# Mutating a minibinder against a ribonuclease P protein

A helical phenylalanine stood out in this site, a large hydrophobic residue on a surface rich in arginine and lysine. It belonged to the target, the protein component of ribonuclease P from Bacteroidota. All structures and binding outcomes here were predicted by computer, and none was measured in an assay.

Target sequence: MILLGLFCKMEALHRHTFPKSQHLTGRTAIAELFAEGKSFVQFPIRVIVLCVPKEKEPVRVLLSVPKSHFKRAVDRNRYKRLLRETYRLNNGSLLAAVADKDYSLHVAFVVMAQEMPSYADLSLLMQKIIEKIGERLP

Starting 67-residue minibinder: DDDDLSAAELKRLARRAIRAWLRRNPDPDTADLLAAIERAEDGEDGFSVMFVNANGEVVADDDDDDD

Here is the predicted structure of the unmutated complex.
Amino acid sequence: MILLGLFCKMEALHRHTFPKSQHLTGRTAIAELFAEGKSFVQFPIRVIVLCVPKEKEPVRVLLSVPKSHFKRAVDRNRYKRLLRETYRLNNGSLLAAVADKDYSLHVAFVVMAQEMPSYADLSLLMQKIIEKIGERLP
Amino acid sequence: DDDDLSAAELKRLARRAIRAWLRRNPDPDTADLLAAIERAEDGEDGFSVMFVNANGEVVADDDDDDD
């Protein structure tokens, strides 16, 4: 399993490795992220990460907020904006780390809890998430 | 560069993939979420999603209006 983080994506390259969609917004990319990605929890967020063959974008991100926990569109839109902004403000070390790699990242952030963190709390959570992703890069 | 899917198809796929992932990966922290999703009905069973590039710029957004 130690080699899983280093070379399991190279084995995927030996099959139908480059589906037509190379972007996280494509059918195959979404399916592969959730089928092959590795996850960790930084409560209240589950993070799923997959290393993919190098793309123009070094990192692509999917943010998700559950309708079951946030019934009002205004609240879901606010949570997505907070996630995006805190990611944007804290992504520098991750972008630097990935710049030297022969792969790109697809990342999903799945909100799990009913309470929306404050901006300050979410920023600290994002810093921790970014650090954990960086520690696990092959 | 271009999406292969309509926005509606993309949202549906992402919601389905997340739900399936939660079922395959049980976790005390997600149990309440999965239970709530399973109880949801008629279009409230999913996720509001946003796709973002490396720099935090929106690539595709689930507009989160009344769908």

The binder's first helix lay against the target's Arg27, Ile30 and Phe34, and its second reached the target's Pro66, His69 and Met112. A binder strand, Phe47 to Val52, paired with the target strand spanning Val61 to Val65. A script chose the binder mutations, and each variant was built on and compared with the incumbent, the best design so far.

## L5M and D29I

With L5M and D29I, the predicted effect was neutral, and the starting design remained the incumbent. Methionine lay against the target's Arg27 as leucine had. Isoleucine kept the contact with the target's Met112 and added its Phe43, so these greasy replacements seemed tolerable without being useful.

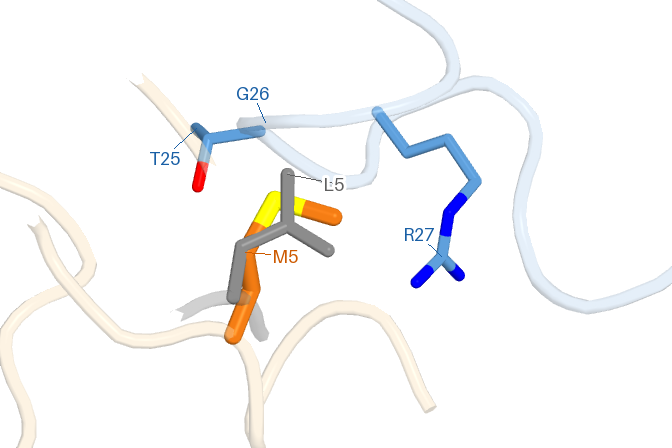
L5M beside the target's Thr25, Gly26 and Arg27, with the old side chain gray, the new one orange and target residues blue. Throughout, dashed lines are the polar contacts of just the one model drawn; some don't hold up in repeat predictions, and the text doesn't count them.

## A17I, G46V and S48D

A17I, G46V and S48D together were neither favored nor disfavored by the calculation. On the binder helix, Ile17 extended alanine's contact with the target's Phe34 to its Ile30 and Ala31. Binder Val46 kept the backbone hydrogen bond to the target's Lys67, and Asp48 formed salt bridges with the target's Arg76 and Lys80. The extra contacts did not displace the incumbent.

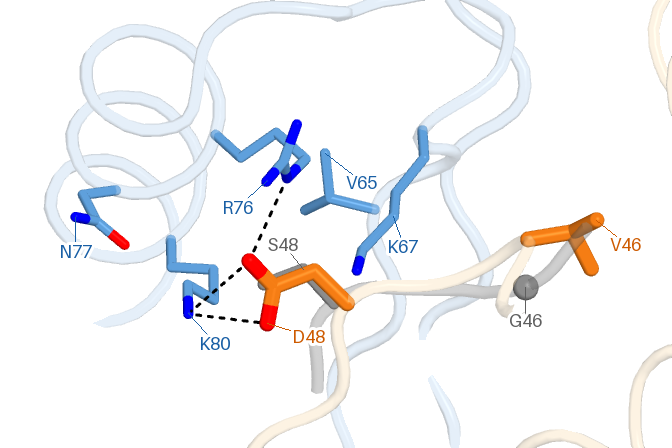
S48D and G46V with the target's Val65, Lys67, Arg76, Asn77 and Lys80.

## I18Y and D61P

The variant carrying I18Y and D61P was expected to be a much weaker binder. Tyrosine retained isoleucine's contacts with the target's Phe34 and Val110 and added its Ile48, while binder position 61 made no lasting contact before or after. The contacts did not explain the drop. The larger ring may have crowded the pocket, or proline, which lacks a backbone NH, may have disrupted the binder's second strand.

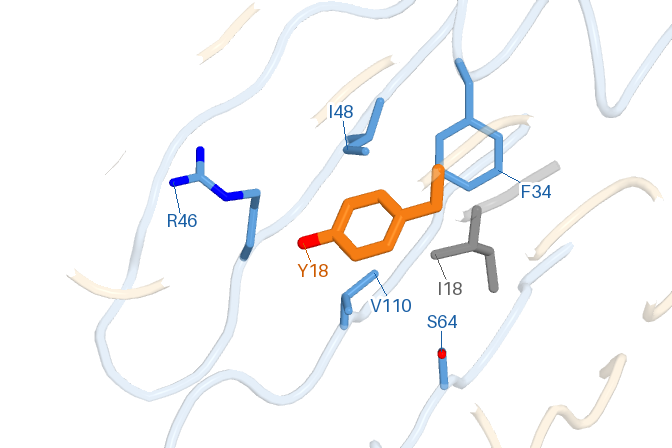
I18Y among the target's Phe34, Arg46, Ile48, Ser64 and Val110.

## D2E and S48D

Pairing D2E with S48D left predicted binding about the same. Binder Glu2 reached the target's Gln22, and Asp48 again replaced serine's hydrogen bond to the target's Lys80 with salt bridges to that lysine and Arg76. Exposed charge pairs often gain little, because both partners must shed water to meet.

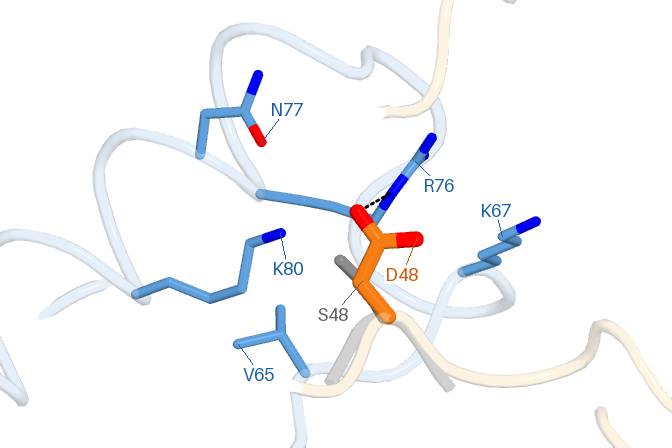
S48D with the target's Val65, Lys67, Arg76, Asn77 and Lys80.

## E9Q and D63A

E9Q with D63A was favored by the calculation, and this variant became the incumbent. Binder position 9 stayed clear of the target, Ala63 only grazed the target's Asn77 and Lys80, and binder Asp29 picked up the target's Val41. Both mutations removed negative charge, which might have eased repulsion within a very acidic binder, but the contacts offered no clear explanation.

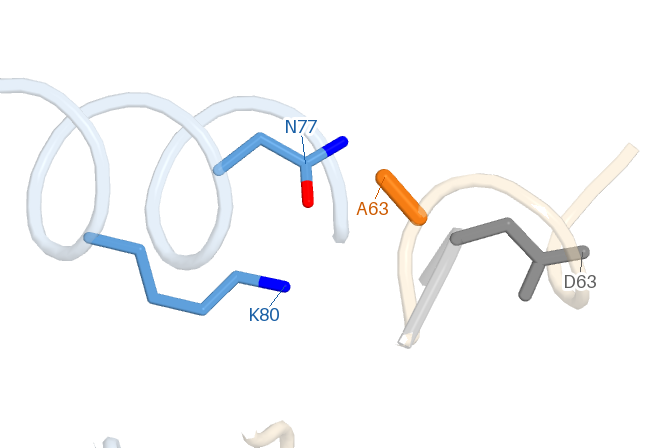
D63A near the target's Asn77 and Lys80.

## D3E, D27E and V52I

D3E, D27E and V52I had no appreciable predicted effect and were not kept. Binder Ile52 preserved valine's backbone pairing with the target's Val61 and its packing, with the extra carbon reaching the target's Tyr87. Binder Glu27 lost the salt bridge to the target's Arg46, but Asp29 took it over, possibly compensating. Glu3 lost a faint contact with the target's Thr25.

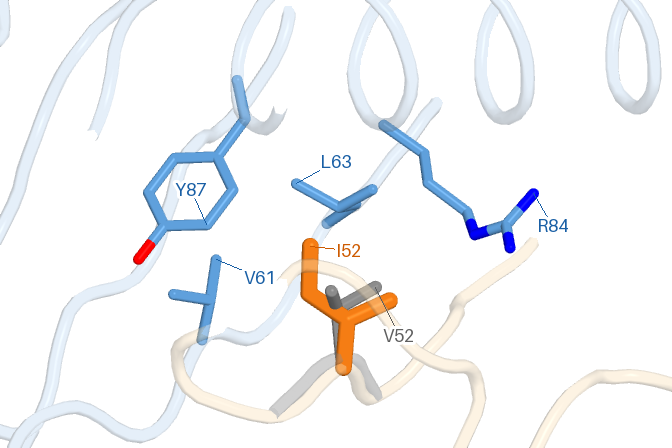
V52I against the target's Val61, Leu63, Arg84 and Tyr87.

## L5D, F51Y and D66E

For L5D, F51Y and D66E, the predicted effect was strongly negative. Binder position 5 let go of the target's Arg27, and position 66 lost its salt bridge to the target's Arg76. Binder Tyr51 still lay on the target's Ile30 and Leu62, but brought a hydroxyl into hydrophobic surroundings, where it could be costly to bury. Any of these might have contributed.

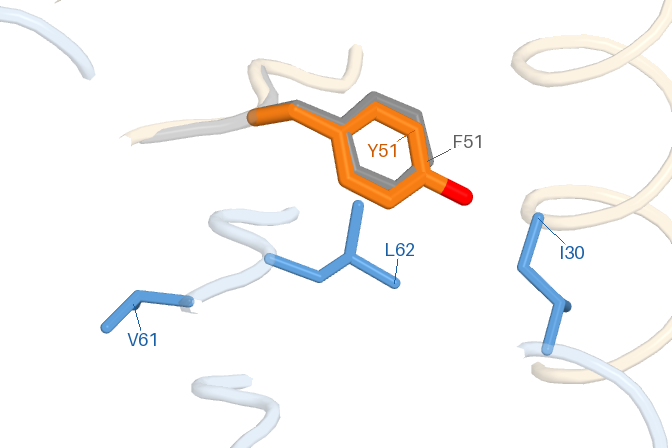
F51Y beside the target's Ile30, Val61 and Leu62.

## D3E and A36D

The calculation ranked D3E plus A36D as disfavored. In the binder's second helix, Ala36 had only brushed the target's Ser68 and His69, whereas aspartate packed against that histidine and hydrogen-bonded to it. Since D3E had appeared in a neutral variant, A36D was the likelier cause. Aspartate is a poorer helix former than alanine, which may have outweighed the new bond.

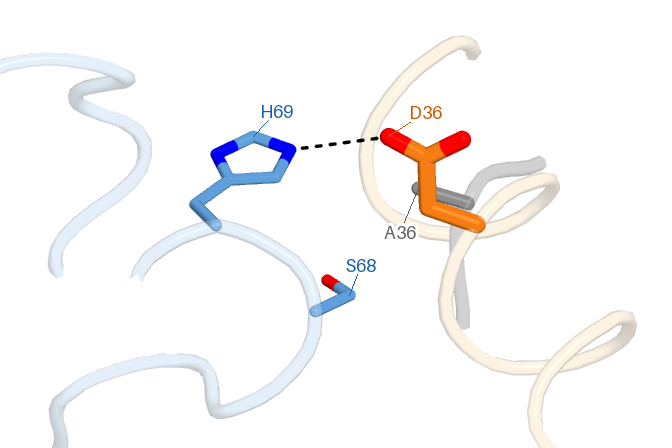
A36D next to the target's Ser68 and His69.

## L10D and I18G

L10D combined with I18G was expected to give a far weaker binder. Binder Leu10 had rested on the target's Gly26 and Ile30, and Ile18 on its Phe34 and Val110. Aspartate and glycine made only glancing contacts, and binder Leu5 came off the target's Arg27. Stripping hydrophobic side chains from the first helix probably undermined its seat.

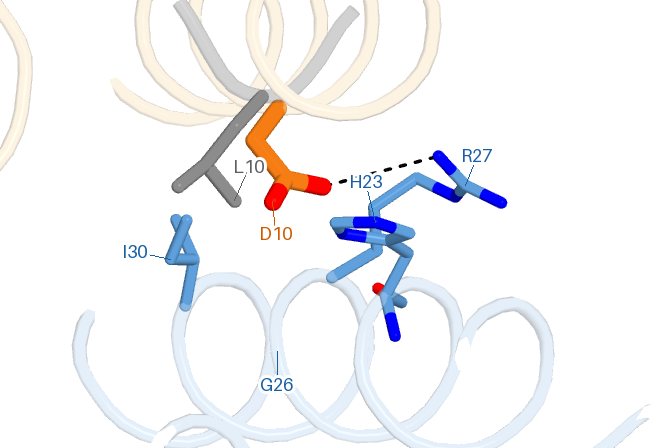
L10D with the target's His23, Gly26, Arg27 and Ile30.

## S48A and E57Q

S48A and E57Q made little difference to the prediction, so the incumbent stood. Binder Ala48 gave up the hydrogen bond to the target's Lys80 but kept its backbone pairing with the target's Val65, and binder position 57 remained out of contact. Serine, aspartate and alanine all being tolerated suggested that the backbone did most of the work at position 48.

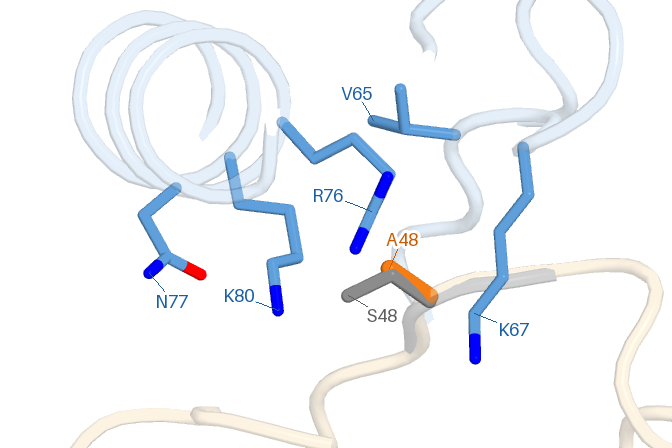
S48A with the target's Val65, Lys67, Arg76, Asn77 and Lys80.

## L10Y, L13I and D29N

Together, L10Y, L13I and D29N were heavily disfavored by the calculation. Binder Tyr10 scarcely reached the target's Ile30, and Ile13 lost that residue while holding the target's Arg27. Binder Asn29 stayed on the target's Met112 and traded Val41 for Phe43. The looser grip on Ile30 was a plausible cause, suggesting that side-chain shape mattered as well as hydrophobicity.

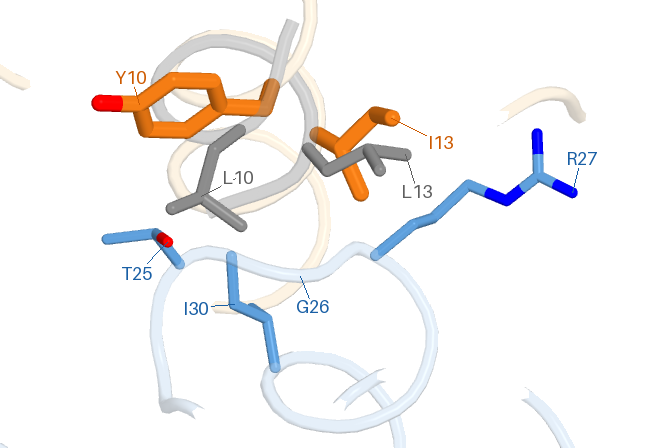
L10Y and L13I facing the target's Thr25, Gly26, Arg27 and Ile30.

## D32P and V58A

The predicted effect of D32P and V58A was negligible, and neither was carried forward. Binder position 32 lost a marginal contact with the target's His69. Shortening binder Val58 largely withdrew it from the target's Arg84, which also lost contact with binder Met50 and Gly56. That arginine apparently did not need to be so closely surrounded.

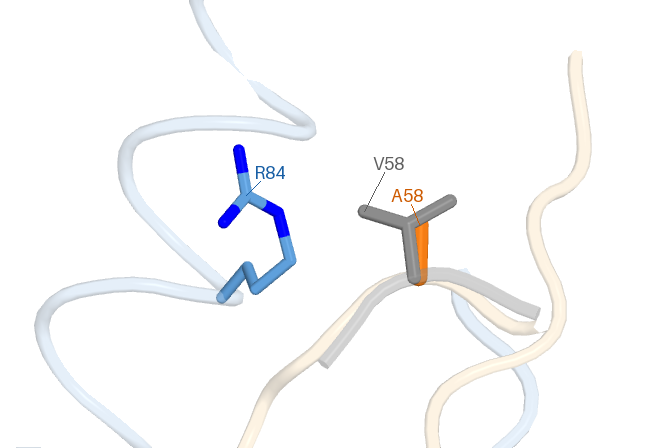
V58A beside the target's Arg84.

## R24L, F47V and N55V

A variant with R24L, F47V and N55V was expected to be a much weaker binder. Binder Leu24 could not reproduce arginine's hydrogen bond to the backbone of the target's Phe34, and Val47 only skimmed the target's Pro66, where phenylalanine had packed. Binder position 55 stayed peripheral. The hydrogen bond had also vanished in an earlier neutral variant, making the missing ring a reasonable, though unproven, suspect.

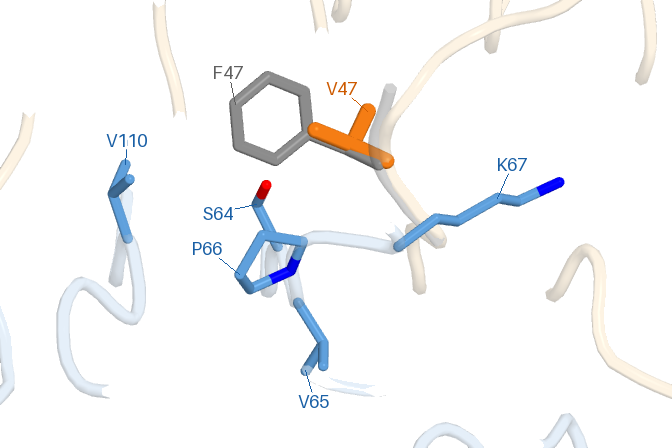
F47V with the target's Ser64, Val65, Pro66, Lys67 and Val110.

## L13D, M50I and N53Q

L13D, M50I and N53Q had a negative predicted effect. Binder Asp13 gained a salt bridge to the target's Arg27 but left its Ile30. Binder Ile50 kept its pairing with the target's Leu63 without reaching Arg84. Binder Gln53 settled against the target's Glu57, while neighboring Ala54 lost its backbone bond to the target's Val59. The new charge pair seemingly could not offset these losses.

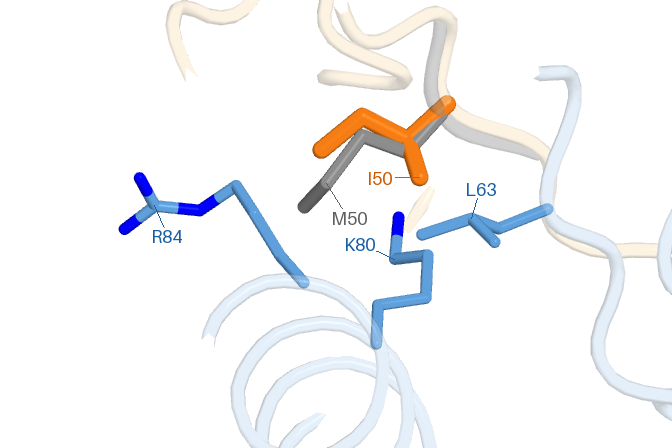
M50I among the target's Leu63, Lys80 and Arg84.

## G46P and F51I

G46P with F51I was strongly disfavored by the calculation. Binder Pro46 kept the backbone bond to the target's Lys67, though its rigid ring may have strained the loop. Binder Ile51 stayed on the target's Leu62 but exchanged Ile30 for Arg60. Phenylalanine may have filled the space between the target's helix and strand better, but the two mutations were not tested apart.

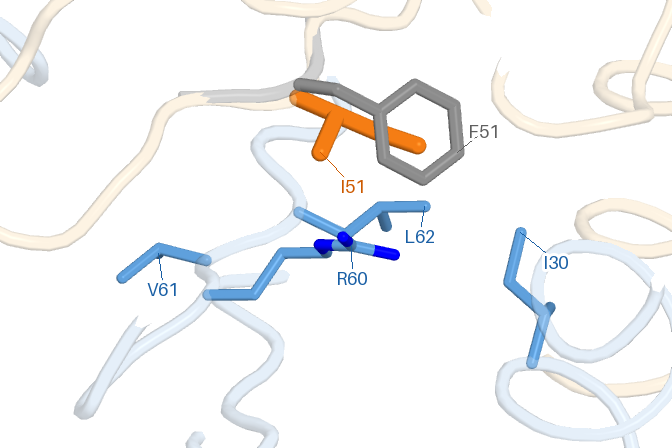
F51I with the target's Ile30, Arg60, Val61 and Leu62.

## D1S, A17G and D27E

With D1S, A17G and D27E, the design was expected to be a stronger binder and became the incumbent. Binder Ser1 grazed the target's His23, and Gly17 eased away from its Phe34. As Glu27 released the target's Arg46, binder Asp29 formed a salt bridge to it and Thr30 packed against it. Binder Ala40 also met the target's Ser68. A small resettling of the second helix may have helped, although no single mutation could be credited.

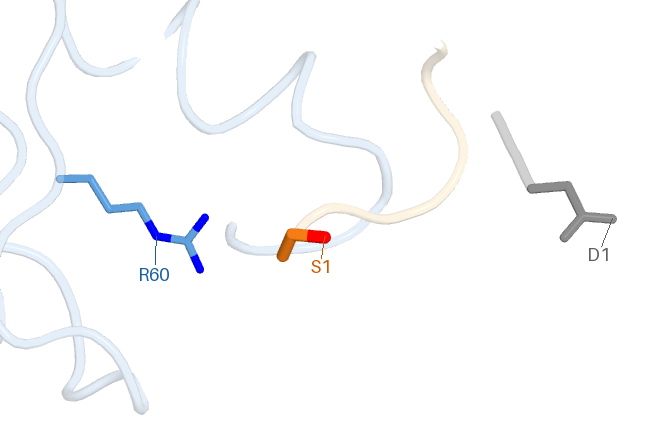
D1S with the target's Arg60, the old binder laid onto the new pose.

## E38L, N53D and D62S

For E38L, N53D and D62S, the predicted effect was large and negative. The variant could not be placed on the target with confidence, so there were no new contacts to interpret. Beforehand, binder Glu38 had made no lasting contact, Asn53 had lightly touched the target's Glu57, Val59 and Tyr87, and Asp62 had brushed its Lys80. These slight contacts did not explain the loss.

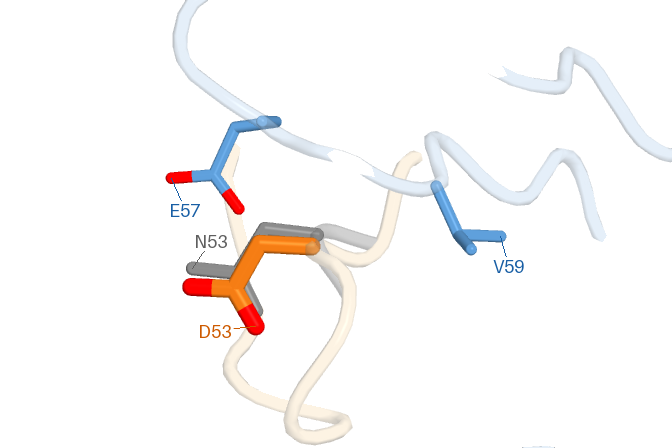
N53D near the target's Glu57 and Val59.

## V52I and N53D

V52I with N53D was expected to bind about as well as the incumbent and was not adopted. Binder Ile52 again reached the target's Tyr87. Asp53 sat near the like-charged Glu57 of the target, while the binder's own Glu57 gained a salt bridge to the target's Arg84. N53D was tolerable here, so it probably had not caused the previous drop alone.

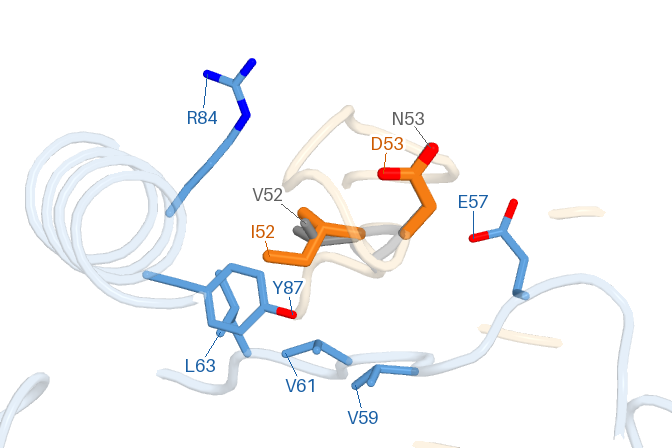
V52I and N53D with the target's Glu57, Val59, Val61, Leu63, Arg84 and Tyr87.

## D2E and G17A

D2E and G17A left the prediction essentially unchanged, and the incumbent stayed. Binder Glu2 skimmed the target's Arg27, and restoring Ala17 restored packing on the target's Phe34. This suggested that glycine had not been essential to the earlier gain.

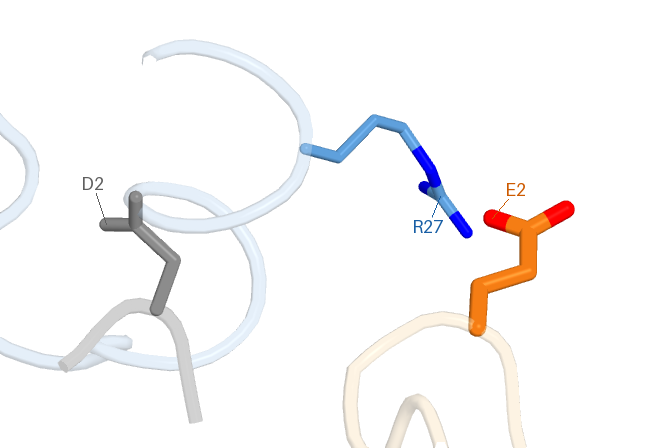
D2E near the target's Arg27, the old binder laid onto the new pose.

## The final design

The best design carried D1S, E9Q, A17G, D27E and D63A. It was expected to be a much stronger binder than the start, and its interface was predicted with confidence.

Final sequence: SDDDLSAAQLKRLARRGIRAWLRRNPEPDTADLLAAIERAEDGEDGFSVMFVNANGEVVADDADDDD

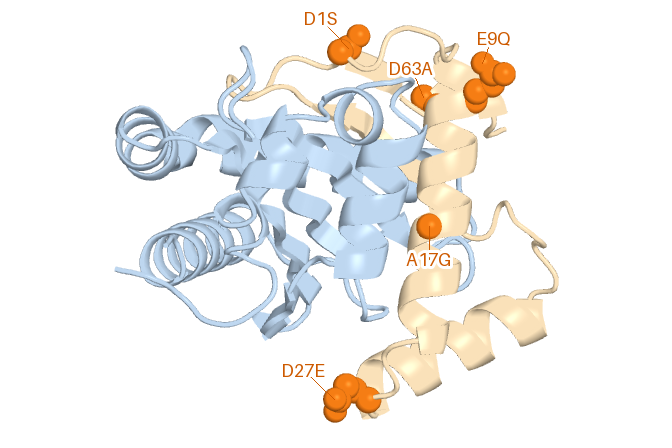
The whole final complex, with the target pale blue, the binder pale orange and side chains that differ from the start as orange spheres.

## What this target wanted

The predictions favored a binder that paired its backbone with the target's exposed strand, through Gly46, Ser48, Met50, Val52 and Ala54, and covered the hydrophobic patch beside it. That meant leucines at binder positions 10 and 13 for the target's Ile30, Ile18 and Trp21 for its Phe34, and phenylalanines at 47 and 51 for its Pro66 and Leu62. Binder Leu33 covered the target's Pro66, His69 and Met112, though neither it nor Trp21 was varied. Binder position 17 tolerated glycine, alanine or isoleucine, position 48 a small or acidic side chain, and position 52 valine or isoleucine.

Variants that shrank, enlarged or put charge on the packed residues at binder positions 10, 13, 18, 47 and 51 were disfavored, always in company with other mutations. Aspartate at 36 and proline at 46 or 61 also warranted caution. Despite the target's positive surface, added salt bridges brought no evident predicted gain. Both favored steps instead removed acidic residues from the binder's periphery and left its main hydrophobic side chains and strand pairing intact.